Reshaping a helical minibinder against a Chryseobacterium DUF3997 domain-containing protein

Target, the DUF3997 domain-containing protein (possibly a single domain of it): MPTTKKLYLKILFSILLLSAFFSCDKKETVPVTGNRTSNEITFISMSHIGGTLGEYTIVKVTKDSVFAEKGATANKTHKEWASSINIDTWKRLISPINVNDLDDIKSSPSQQPVDGIDETFQIRTPAKSHIYVNSFADTVHYRQLQQFKEQLVLILPKEYQ

Starting minibinder, 63 residues: QDEELRQVLREMIRQYQEHRRRIQQEVQQNGGKGVTPEQLQQLLQRFERKMRQHMQLLMRAFR

This is the structural model for those sequences.
């Protein structure tokens, strides 16, 4: 039986390889010499991941686009959908989220070990990429994320809700 | 950006290791009744594969 160290090393190696490919946060096209607005939300992703079948629903939204994917790794099922959105839709989607709260929203432990579902968010601003796992336990701040989810449902096809 | 993801993944690895220890302790406390060493090994291997798949999906979500 391999030891926990061998499992740990394999997972760390996989993470390091994937981290080396994270280069999509490069905004070098506009070298800003003045002030920048560091609190503006530019991107949100939301996911639900887990269960015994390795199910996933992943949604990514920008000011002009929405992308969704859904599947289960055990069943080897996968589908995806994308659409454009207009700026008024983007403004409605992000309106529940107070950018001043982004550093204060708390995560809670993953439910993966008991085949639970993790809910995740990634919320990007020019200054920082905020990542949250299972923030439903943060009763002070979660309503913002729940309201975002309610707005998102209105623009997603039913099967990605 | 990358640091936030690394912190999430490190915490998930820690939780995985704690849960793995609990499984092994439960098998020990029951004197191994109903579970052969080979069955325990296969259970832990499936648990490892599920955790790796979960982390790959998380990285996909945050890409």
């Amino acid at each position: 039986m391999p030891t926990t160290k061998k499992l740990y090393l394999k997972i760390l190696f996989s993470i390091l390889l994937l981290s080396a490919f994270f280069s999509c946060d490069k905004k070098e096209t506009v070298p800003v010499t003045g002030n920048r607005t560091s609190n503006e939300i530019t991107f949100i992703s939301m996911s639900h991941i887990g269960g015994t079948l390795g199910e996933y629903t992943i949604v990514k939204v920008t000011k002009d686009s929405v992308f969704a994917e859904k599947g289960a790794t055990a069943n080897k099922t996968h589908k995806e959908w994308a659409s454009s959105i207009n700026i008024d839709t983007w403004k409605r989607l992000i309106s529940p989220i107070n950018v001043n709260d982004l550093d204060d929203i708390k995560s809670s432990p993953s439910q993966q070990p008991v085949d639970g579902i993790d809910e995740t968010f990634q919320i990007r601003t020019p200054a920082k990429s905020h990542i949250y796992v299972n923030s439903f336990a943060d009763t002070v701040h979660y309503r913002q994320l729940q309201q975002f989810k309610e707005q998102l449902v209105l623009i997603l096809p039913k099967e990605y809700q | 950006q990358d640091e936030e993801l690394r912190q999430v993944l490190r915490e998930m690895i820690r939780q995985y290791q704690e849960h793995r220890r609990r499984i092994q302790q439960e098998v020990q406390q029951n004197g191994g009744k109903g579970v052969t060493p080979e069955q325990l090994q296969q259970l832990l291997q499936r648990f490892e594969r599920k955790m790796r798949q979960h982390m790959q999906l998380l990285m996909r979500a945050f890409r």

The site combines a face of target strands, bearing Ile49, Ile58, Thr120, Gln122 and Ile131, with a loop from Pro109 to Asp115. The binder's first helix runs past target Ile131 and Val133 toward that loop, while its second crosses target Asp118 and Ile49 and ends near Gln122. Nothing here is measured: structures and binding outcomes alike are a model's predictions. Each candidate alters the working design, the best so far.

The first candidate carries p.Leu5Phe, p.Leu9Tyr and p.Arg20Asn, and is predicted to bind about as well as the start. In a shifted pose, Phe5 presses on target Ile131, which leucine only grazed, and Tyr9 reaches target Leu18. Position 20 makes no lasting contact either way. The added aromatic packing brings no evident net gain, so the start remains the working design.

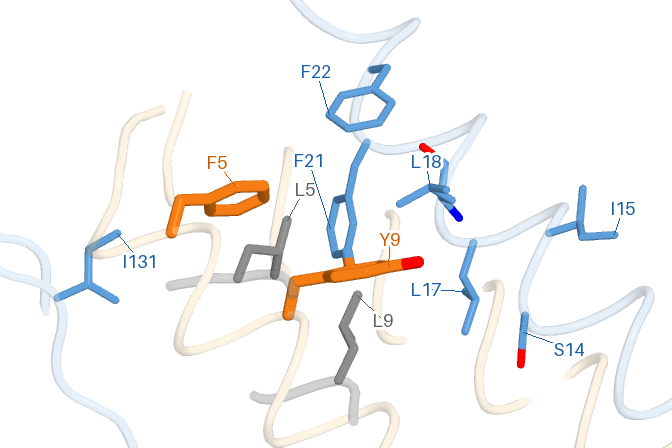
Changes p.Leu9Tyr and p.Leu5Phe with target Leu18 and Ile131; old side chains are gray, new ones orange and target residues blue. Throughout, dashed lines are the polar contacts of just the one model drawn; the discussion ignores those that don't recur across predictions.

With p.Val8Pro, p.Met12Tyr and p.His54Leu, the modelled interaction gets weaker. Leu54 gives up histidine's hydrogen bond to target Asp118 and its packing on Ile49, although Tyr12 now bonds to that aspartate. The binder moves, and its Glu4 loses a salt bridge to target Lys128. Proline lacks the backbone NH that a helix uses, so Pro8 may also disturb the first helix.

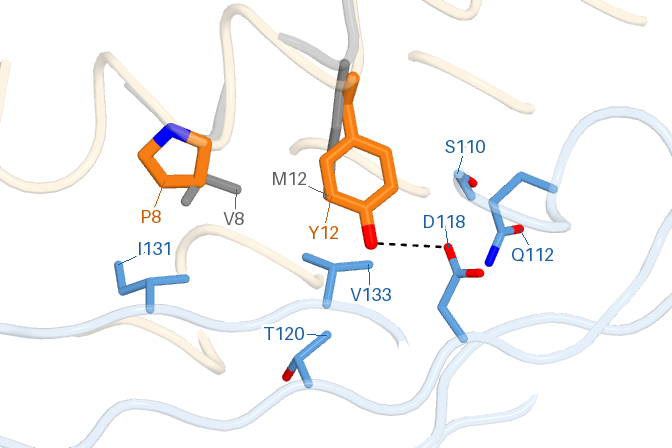
Changes p.Met12Tyr and p.Val8Pro with target Asp118, Ile131 and Val133, the old binder overlaid on the new pose.

Combining p.His54Asn, p.Phe62Leu and p.Arg63Gln gives a better predicted binder. Asn54 still rests on target Ile49 and Gln112, without histidine's bond to Asp118. Leu62 keeps contact with target Ile131 and gains a backbone hydrogen bond to Gln122, while position 63 stays peripheral. The smaller side chains may let the binder reseat: the pose shifts, and its Tyr16 now hydrogen-bonds to target Gln112. No change can be credited alone, and all three enter the working design.

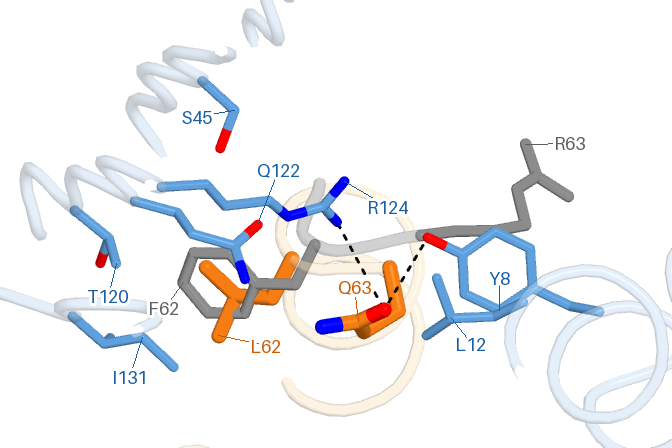
Changes p.Phe62Leu and p.Arg63Gln with target Gln122, Arg124 and Ile131, the old binder overlaid on the new pose.

The candidate with p.Phe47Leu, p.Met51Leu and p.Leu58Val is predicted to bind worse. Positions 47 and 51 draw back from target Pro113, and the shorter Val58 loses leucine's packing on target Ile49 and Thr120. Binder Gln15 and Tyr16 also lose their hydrogen bonds to the target loop. All three replacements are hydrophobic, which suggests that shape and reach matter as well as greasiness.

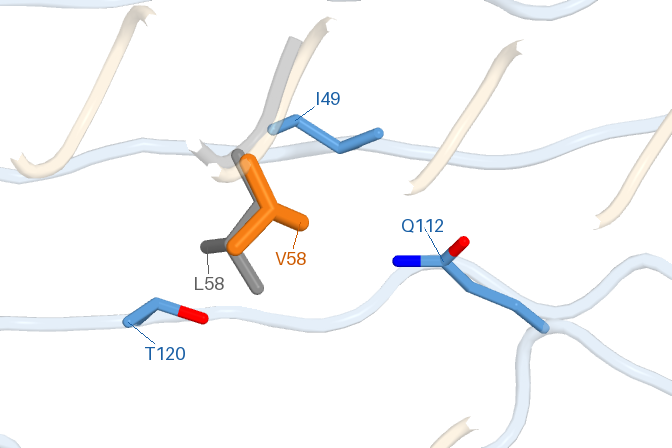
Change p.Leu58Val with target Ile49, Gln112 and Thr120.

Next, p.Gln15Ala, p.Gln53Glu and p.Gln56Ala leave predicted binding about level. Ala15 cannot reproduce glutamine's packing on target Pro109 or its hydrogen bond to the Ser110 backbone. Glu53 lies against target Thr73 as glutamine did, and position 56 has no steady partner. The lost contacts may be dispensable, or offset by new ones such as binder His19 against target Val114. The working design stays.

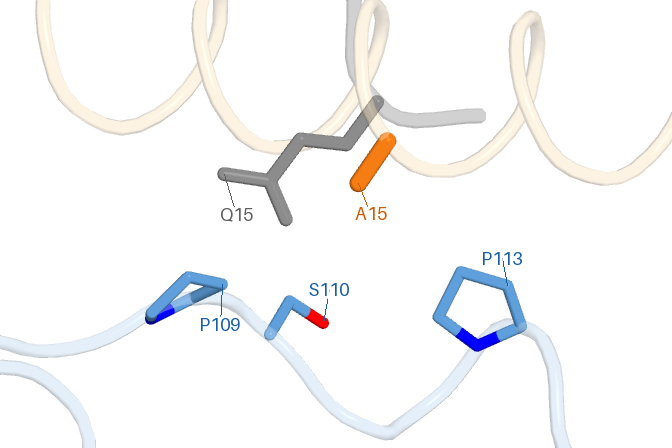
Change p.Gln15Ala with target Pro109, Ser110 and Pro113.

A candidate bearing p.Gln15Thr, p.Tyr16Leu and p.Gln63Val is less likely to bind, by the model. In a shifted pose, Val63 gains packing on target Phe43 and backbone bonds to Gln122 and Arg124, though binder Leu62 loses its own backbone bond. Thr15 trades target Pro109 and Ser110 for Pro113, and Leu16 loses tyrosine's hold on target Gln112 and Pro113. Since removing Gln15 was tolerated, Tyr16 looks the costlier loss.

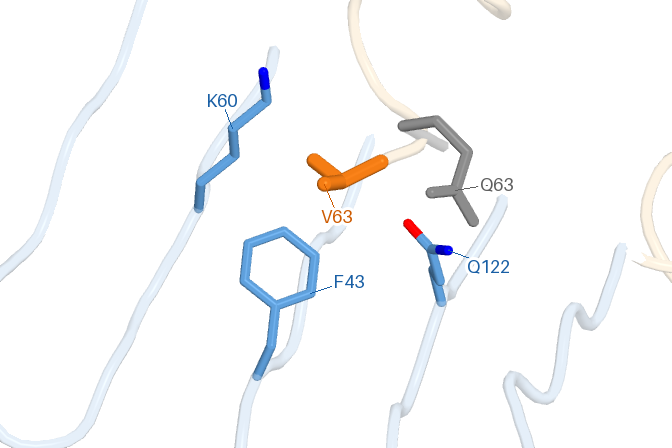
Change p.Gln63Val with target Phe43, Lys60 and Gln122, the old binder overlaid on the new pose.

Together, p.Asp2Leu, p.Gln53Tyr and p.Ala61Tyr make a far poorer predicted binder. The model cannot place it reliably, so there are no new contacts to interpret. In the working design, Ala61 sits against target Ile58 with its backbone bonded to target Ser45. A tyrosine ring may not fit at such close quarters, but that is conjecture.

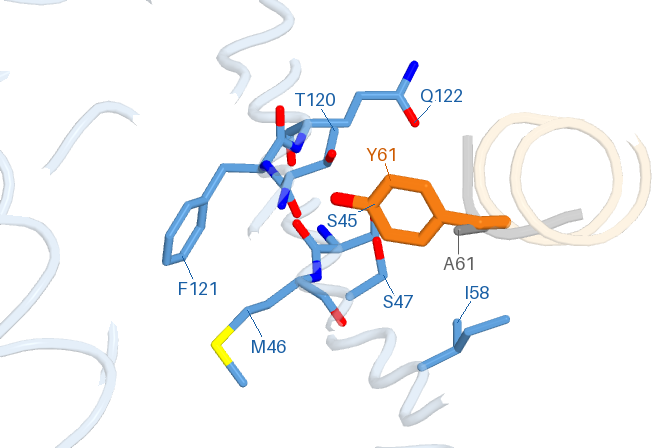
Change p.Ala61Tyr with target Ser45, Ile58 and Thr120, the variant overlaid on the earlier pose.

After p.Tyr16Ser, p.Asn54Tyr and p.Gln63Ser, the modelled interaction gets weaker. Tyr54 adds a hydrogen bond to target Asp118, and Ser63 a backbone bond to target Lys60. However, the pose moves, little Ser16 no longer reaches the target loop, and binder Leu58 leaves target Thr120. The new bonds apparently do not repay these losses.

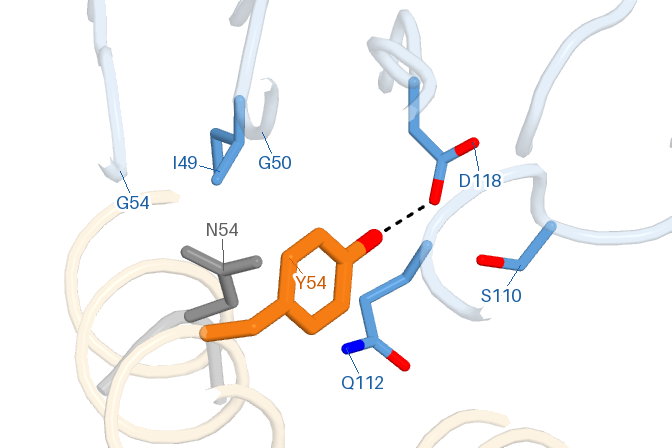
Change p.Asn54Tyr with target Ile49, Gln112 and Asp118.

The candidate with p.Met12His, p.His19Arg and p.Glu48Asp is predicted to bind better. His12 keeps methionine's contact with target Val133, adds Ser110 and hydrogen-bonds to Asp118; a compact polar ring plausibly suits this partly polar patch. Arg19 gives up a bond to the backbone of target Pro113 but lies along Pro113 and Val114, and binder Tyr16 gains packing on target Gln112. Position 48 stays off the interface. All three changes are carried forward, their separate shares unknown.

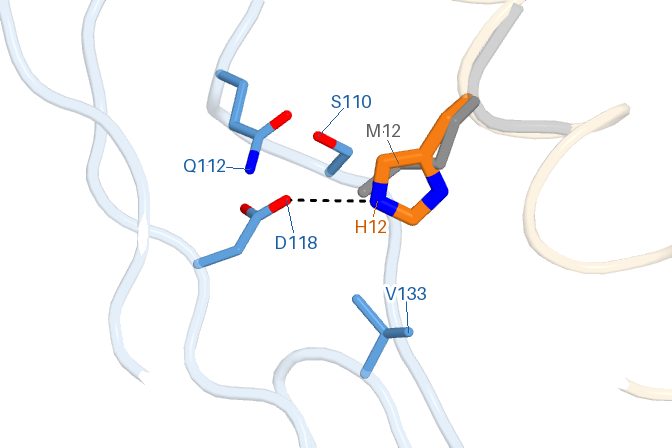
Change p.Met12His with target Ser110, Asp118 and Val133, the old binder overlaid on the new pose.

Against this new working design, p.Arg19Gln, p.Gln53Glu and p.Leu57Ala make little difference to predicted binding. Gln19 covers target Pro113 and Val114 as arginine did, suggesting that this contact needs no positive charge. Ala57 loses target Tyr56 but keeps Ile49, and Glu53 stays on target Thr73. None is adopted.

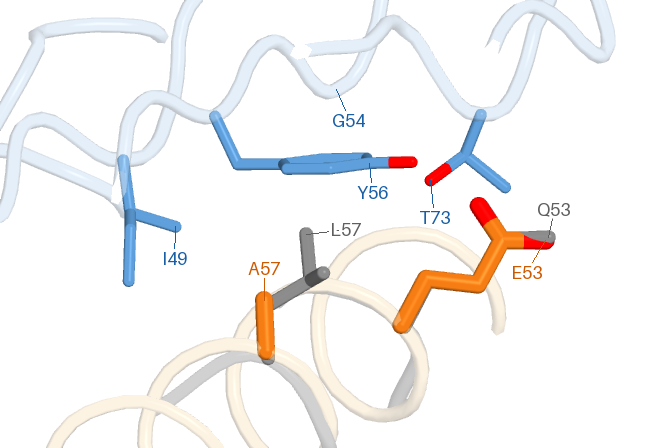
Changes p.Leu57Ala and p.Gln53Glu with target Ile49, Tyr56 and Thr73.

With p.Gln1Ile, p.Tyr16Trp and p.Leu57Glu, the design is far less likely to bind, by the model. The pose shifts, and Trp16 only brushes target Pro113, losing tyrosine's bond to target Gln112. Glu57 gains a hydrogen bond to target Thr73 but puts a charge against Ile49 and Tyr56, where shedding water is probably costly. Position 1 loses only glancing contacts.

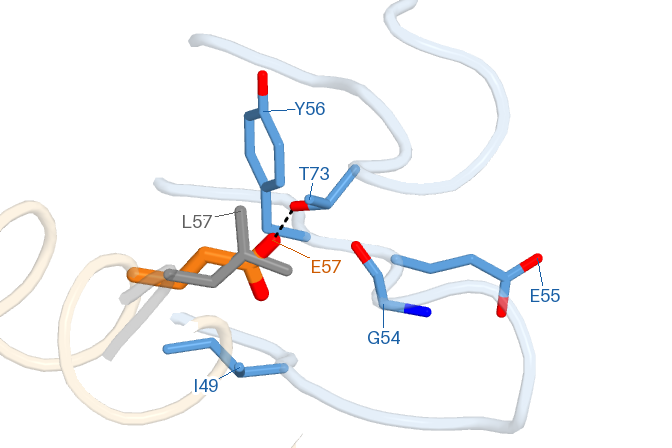
Change p.Leu57Glu with target Ile49, Tyr56 and Thr73.

The modelled interaction for p.Gln17Phe, p.Leu62Tyr and p.Gln63Ser is much weaker. Tyr62 touches the same residues as leucine, but its backbone bond moves from target Gln122 to Arg124, and that of position 63 from target Arg124 to Lys60. Phe17 hardly meets the target. Farther off, binder His12 and Tyr16 lose their hydrogen bonds, so extra bulk at position 62 may lever the binder out of place.

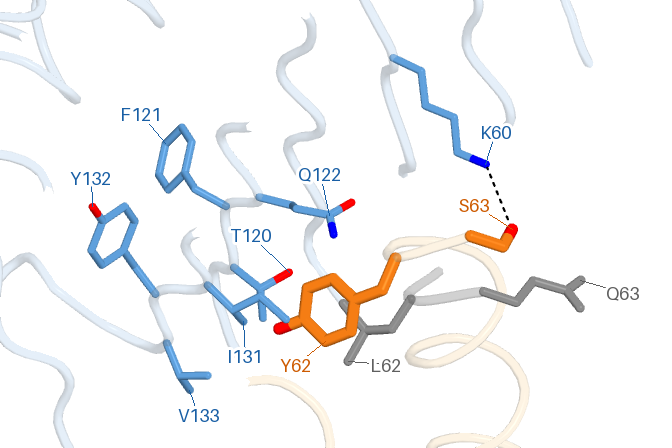
Changes p.Leu62Tyr and p.Gln63Ser with target Lys60, Thr120, Gln122 and Ile131.

Introducing p.Leu5Ile, p.Arg6Gln and p.Lys50Met yields a comparable predicted binder. Met50 cannot keep lysine's salt bridge to target Asp115, Ile5 loosens from target Ile131, and position 6 remains unengaged. The bridge seems to contribute little, as is common when water competes for charged groups. The working design is retained.

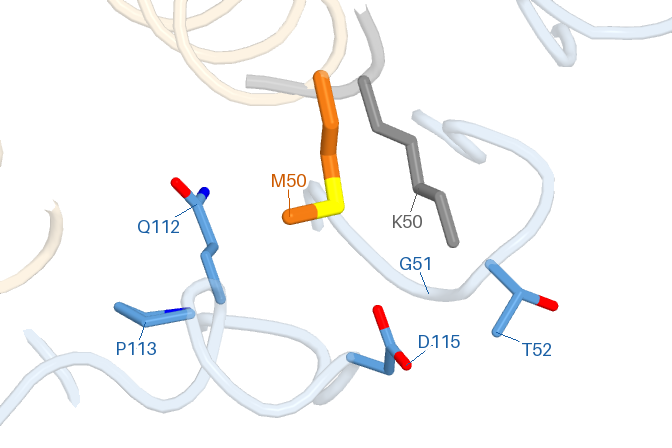
Change p.Lys50Met with target Gln112, Pro113 and Asp115.

A candidate combining p.His12Tyr, p.Tyr16Glu and p.Phe47Met is predicted to bind far worse. Tyr12 still bonds to target Asp118 but slides from Val133 to Gln112 as the pose shifts. Glu16 loses the target loop altogether, and Met47 loses a faint touch on target Pro113. Keeping the aspartate bond appears insufficient when the packing around it is disturbed.

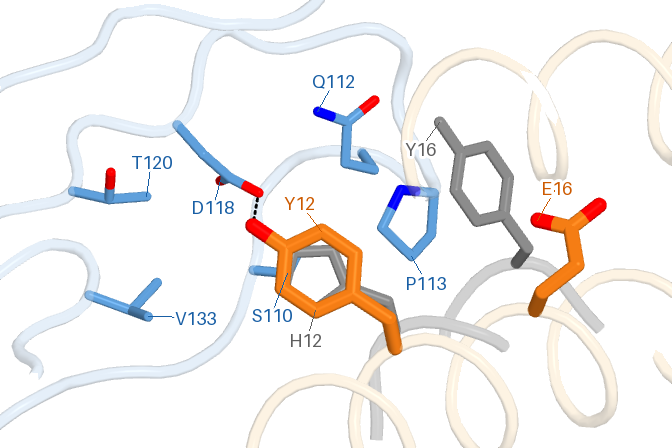
Changes p.His12Tyr and p.Tyr16Glu with target Gln112, Pro113, Asp118 and Val133.

Under p.Gln15Ala, p.Gln24Ile and p.Gln53Glu, the modelled interaction is essentially unchanged. Ala15 again forfeits target Pro109 and Ser110, Glu53 keeps target Thr73, and position 24 lies outside the interface. Binder Gln63 also drops its backbone bond to target Arg124. Neither Gln15's contacts nor that bond look essential, and the working design stands.

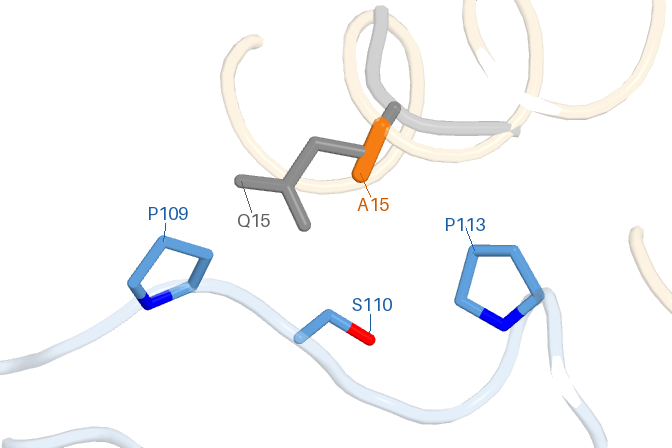
Change p.Gln15Ala beside target Pro109, Ser110 and Pro113.

The set p.Arg6Trp, p.Phe47Met and p.Leu58Trp produces a much poorer predicted binder. Where leucine simply rested on target Thr120, Trp58 hydrogen-bonds to it and reaches Ile49 and Asp118. Yet binder His12 loses its bond to target Asp118, and binder Tyr16 its grip on target Gln112. With positions 6 and 47 making no steady contact, the likeliest reading is that the large ring at 58 crowds out more useful interactions.

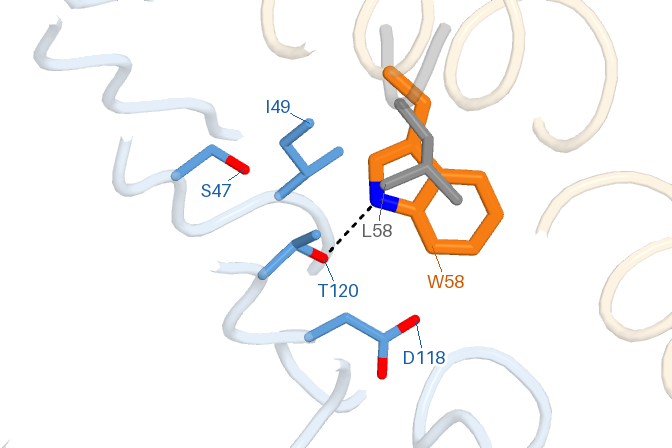
Change p.Leu58Trp with target Ile49, Asp118 and Thr120.

Carrying p.Arg6Gln, p.Phe47Leu and p.Gln53Glu, the design is about as likely to bind as before, by the model. Leu47 skims target Pro113 just as phenylalanine did, Glu53 keeps target Thr73, and Gln6 has no steady partner. Binder Gln15 lets go of the target loop, again without evident cost. These changes are not kept.

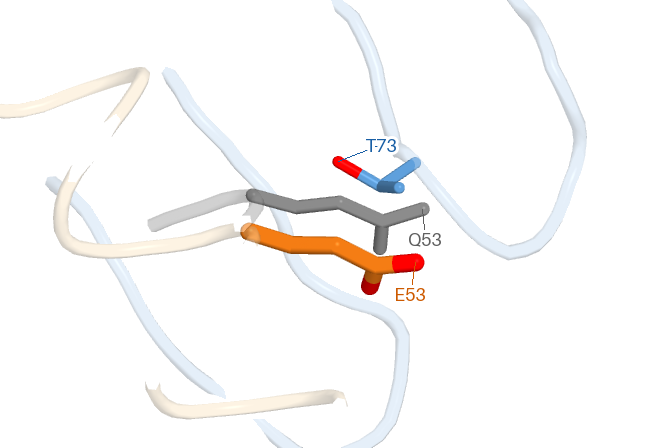
Change p.Gln53Glu with target Thr73.

The candidate with p.Asp2Glu, p.Arg20His and p.Met59Gly is predicted to bind worse. Positions 2 and 20 have little or no contact to lose, whereas Gly59 removes methionine's packing on target Ile15. Glycine may also fray the helix end, where the backbone bond to target Gln122 passes from binder Leu62 to Gln63.

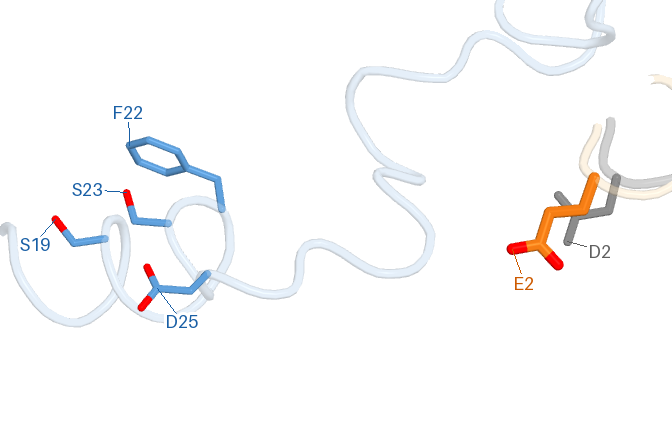
Change p.Asp2Glu with target Ser19 and Ser23.

The best design overall carries p.Met12His, p.His19Arg, p.Glu48Asp, p.His54Asn, p.Phe62Leu and p.Arg63Gln. It is predicted to bind far better than the start, with a confidently modelled interface.

Its sequence: QDEELRQVLREHIRQYQERRRRIQQEVQQNGGKGVTPEQLQQLLQRFDRKMRQNMQLLMRALQ

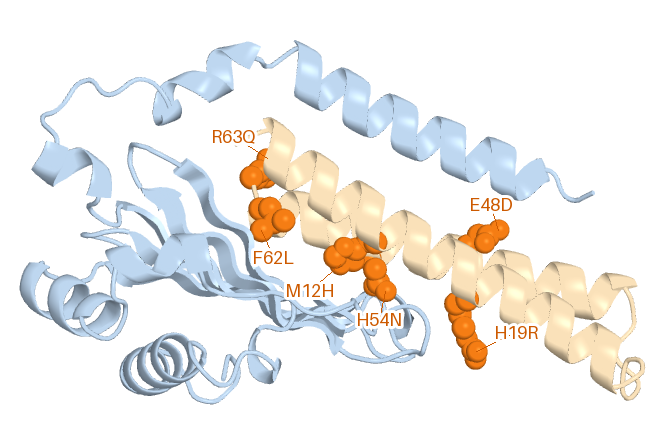
The final complex, target in pale blue and binder in pale orange, with side chains that differ from the start as orange spheres.

Because changes came in groups, preferences at single positions are inferences. On the binder's first helix, the predictions favor histidine at 12, reaching both target Asp118 and Val133, and tyrosine at 16, holding target Gln112 and Pro113. Every candidate that replaces Tyr16 or breaks its hydrogen bond is a poorer predicted binder. A long side chain at 19, arginine or glutamine, can cover target Pro113 and Val114.

On the second helix, the predictions favor modest size: Asn54 against target Ile49, Leu58 on target Thr120, Ala61 by target Ile58, and Leu62 against target Gln122 and Ile131. They also favor a nonpolar residue at 57 and keeping Met59 on target Ile15. Binder Gln15, Phe47 and Lys50 appear replaceable, and position 53 accepts glutamate. The choices to avoid are large aromatics at 54, 58, 61 and 62, a negative charge at 57, and proline or glycine within the helices.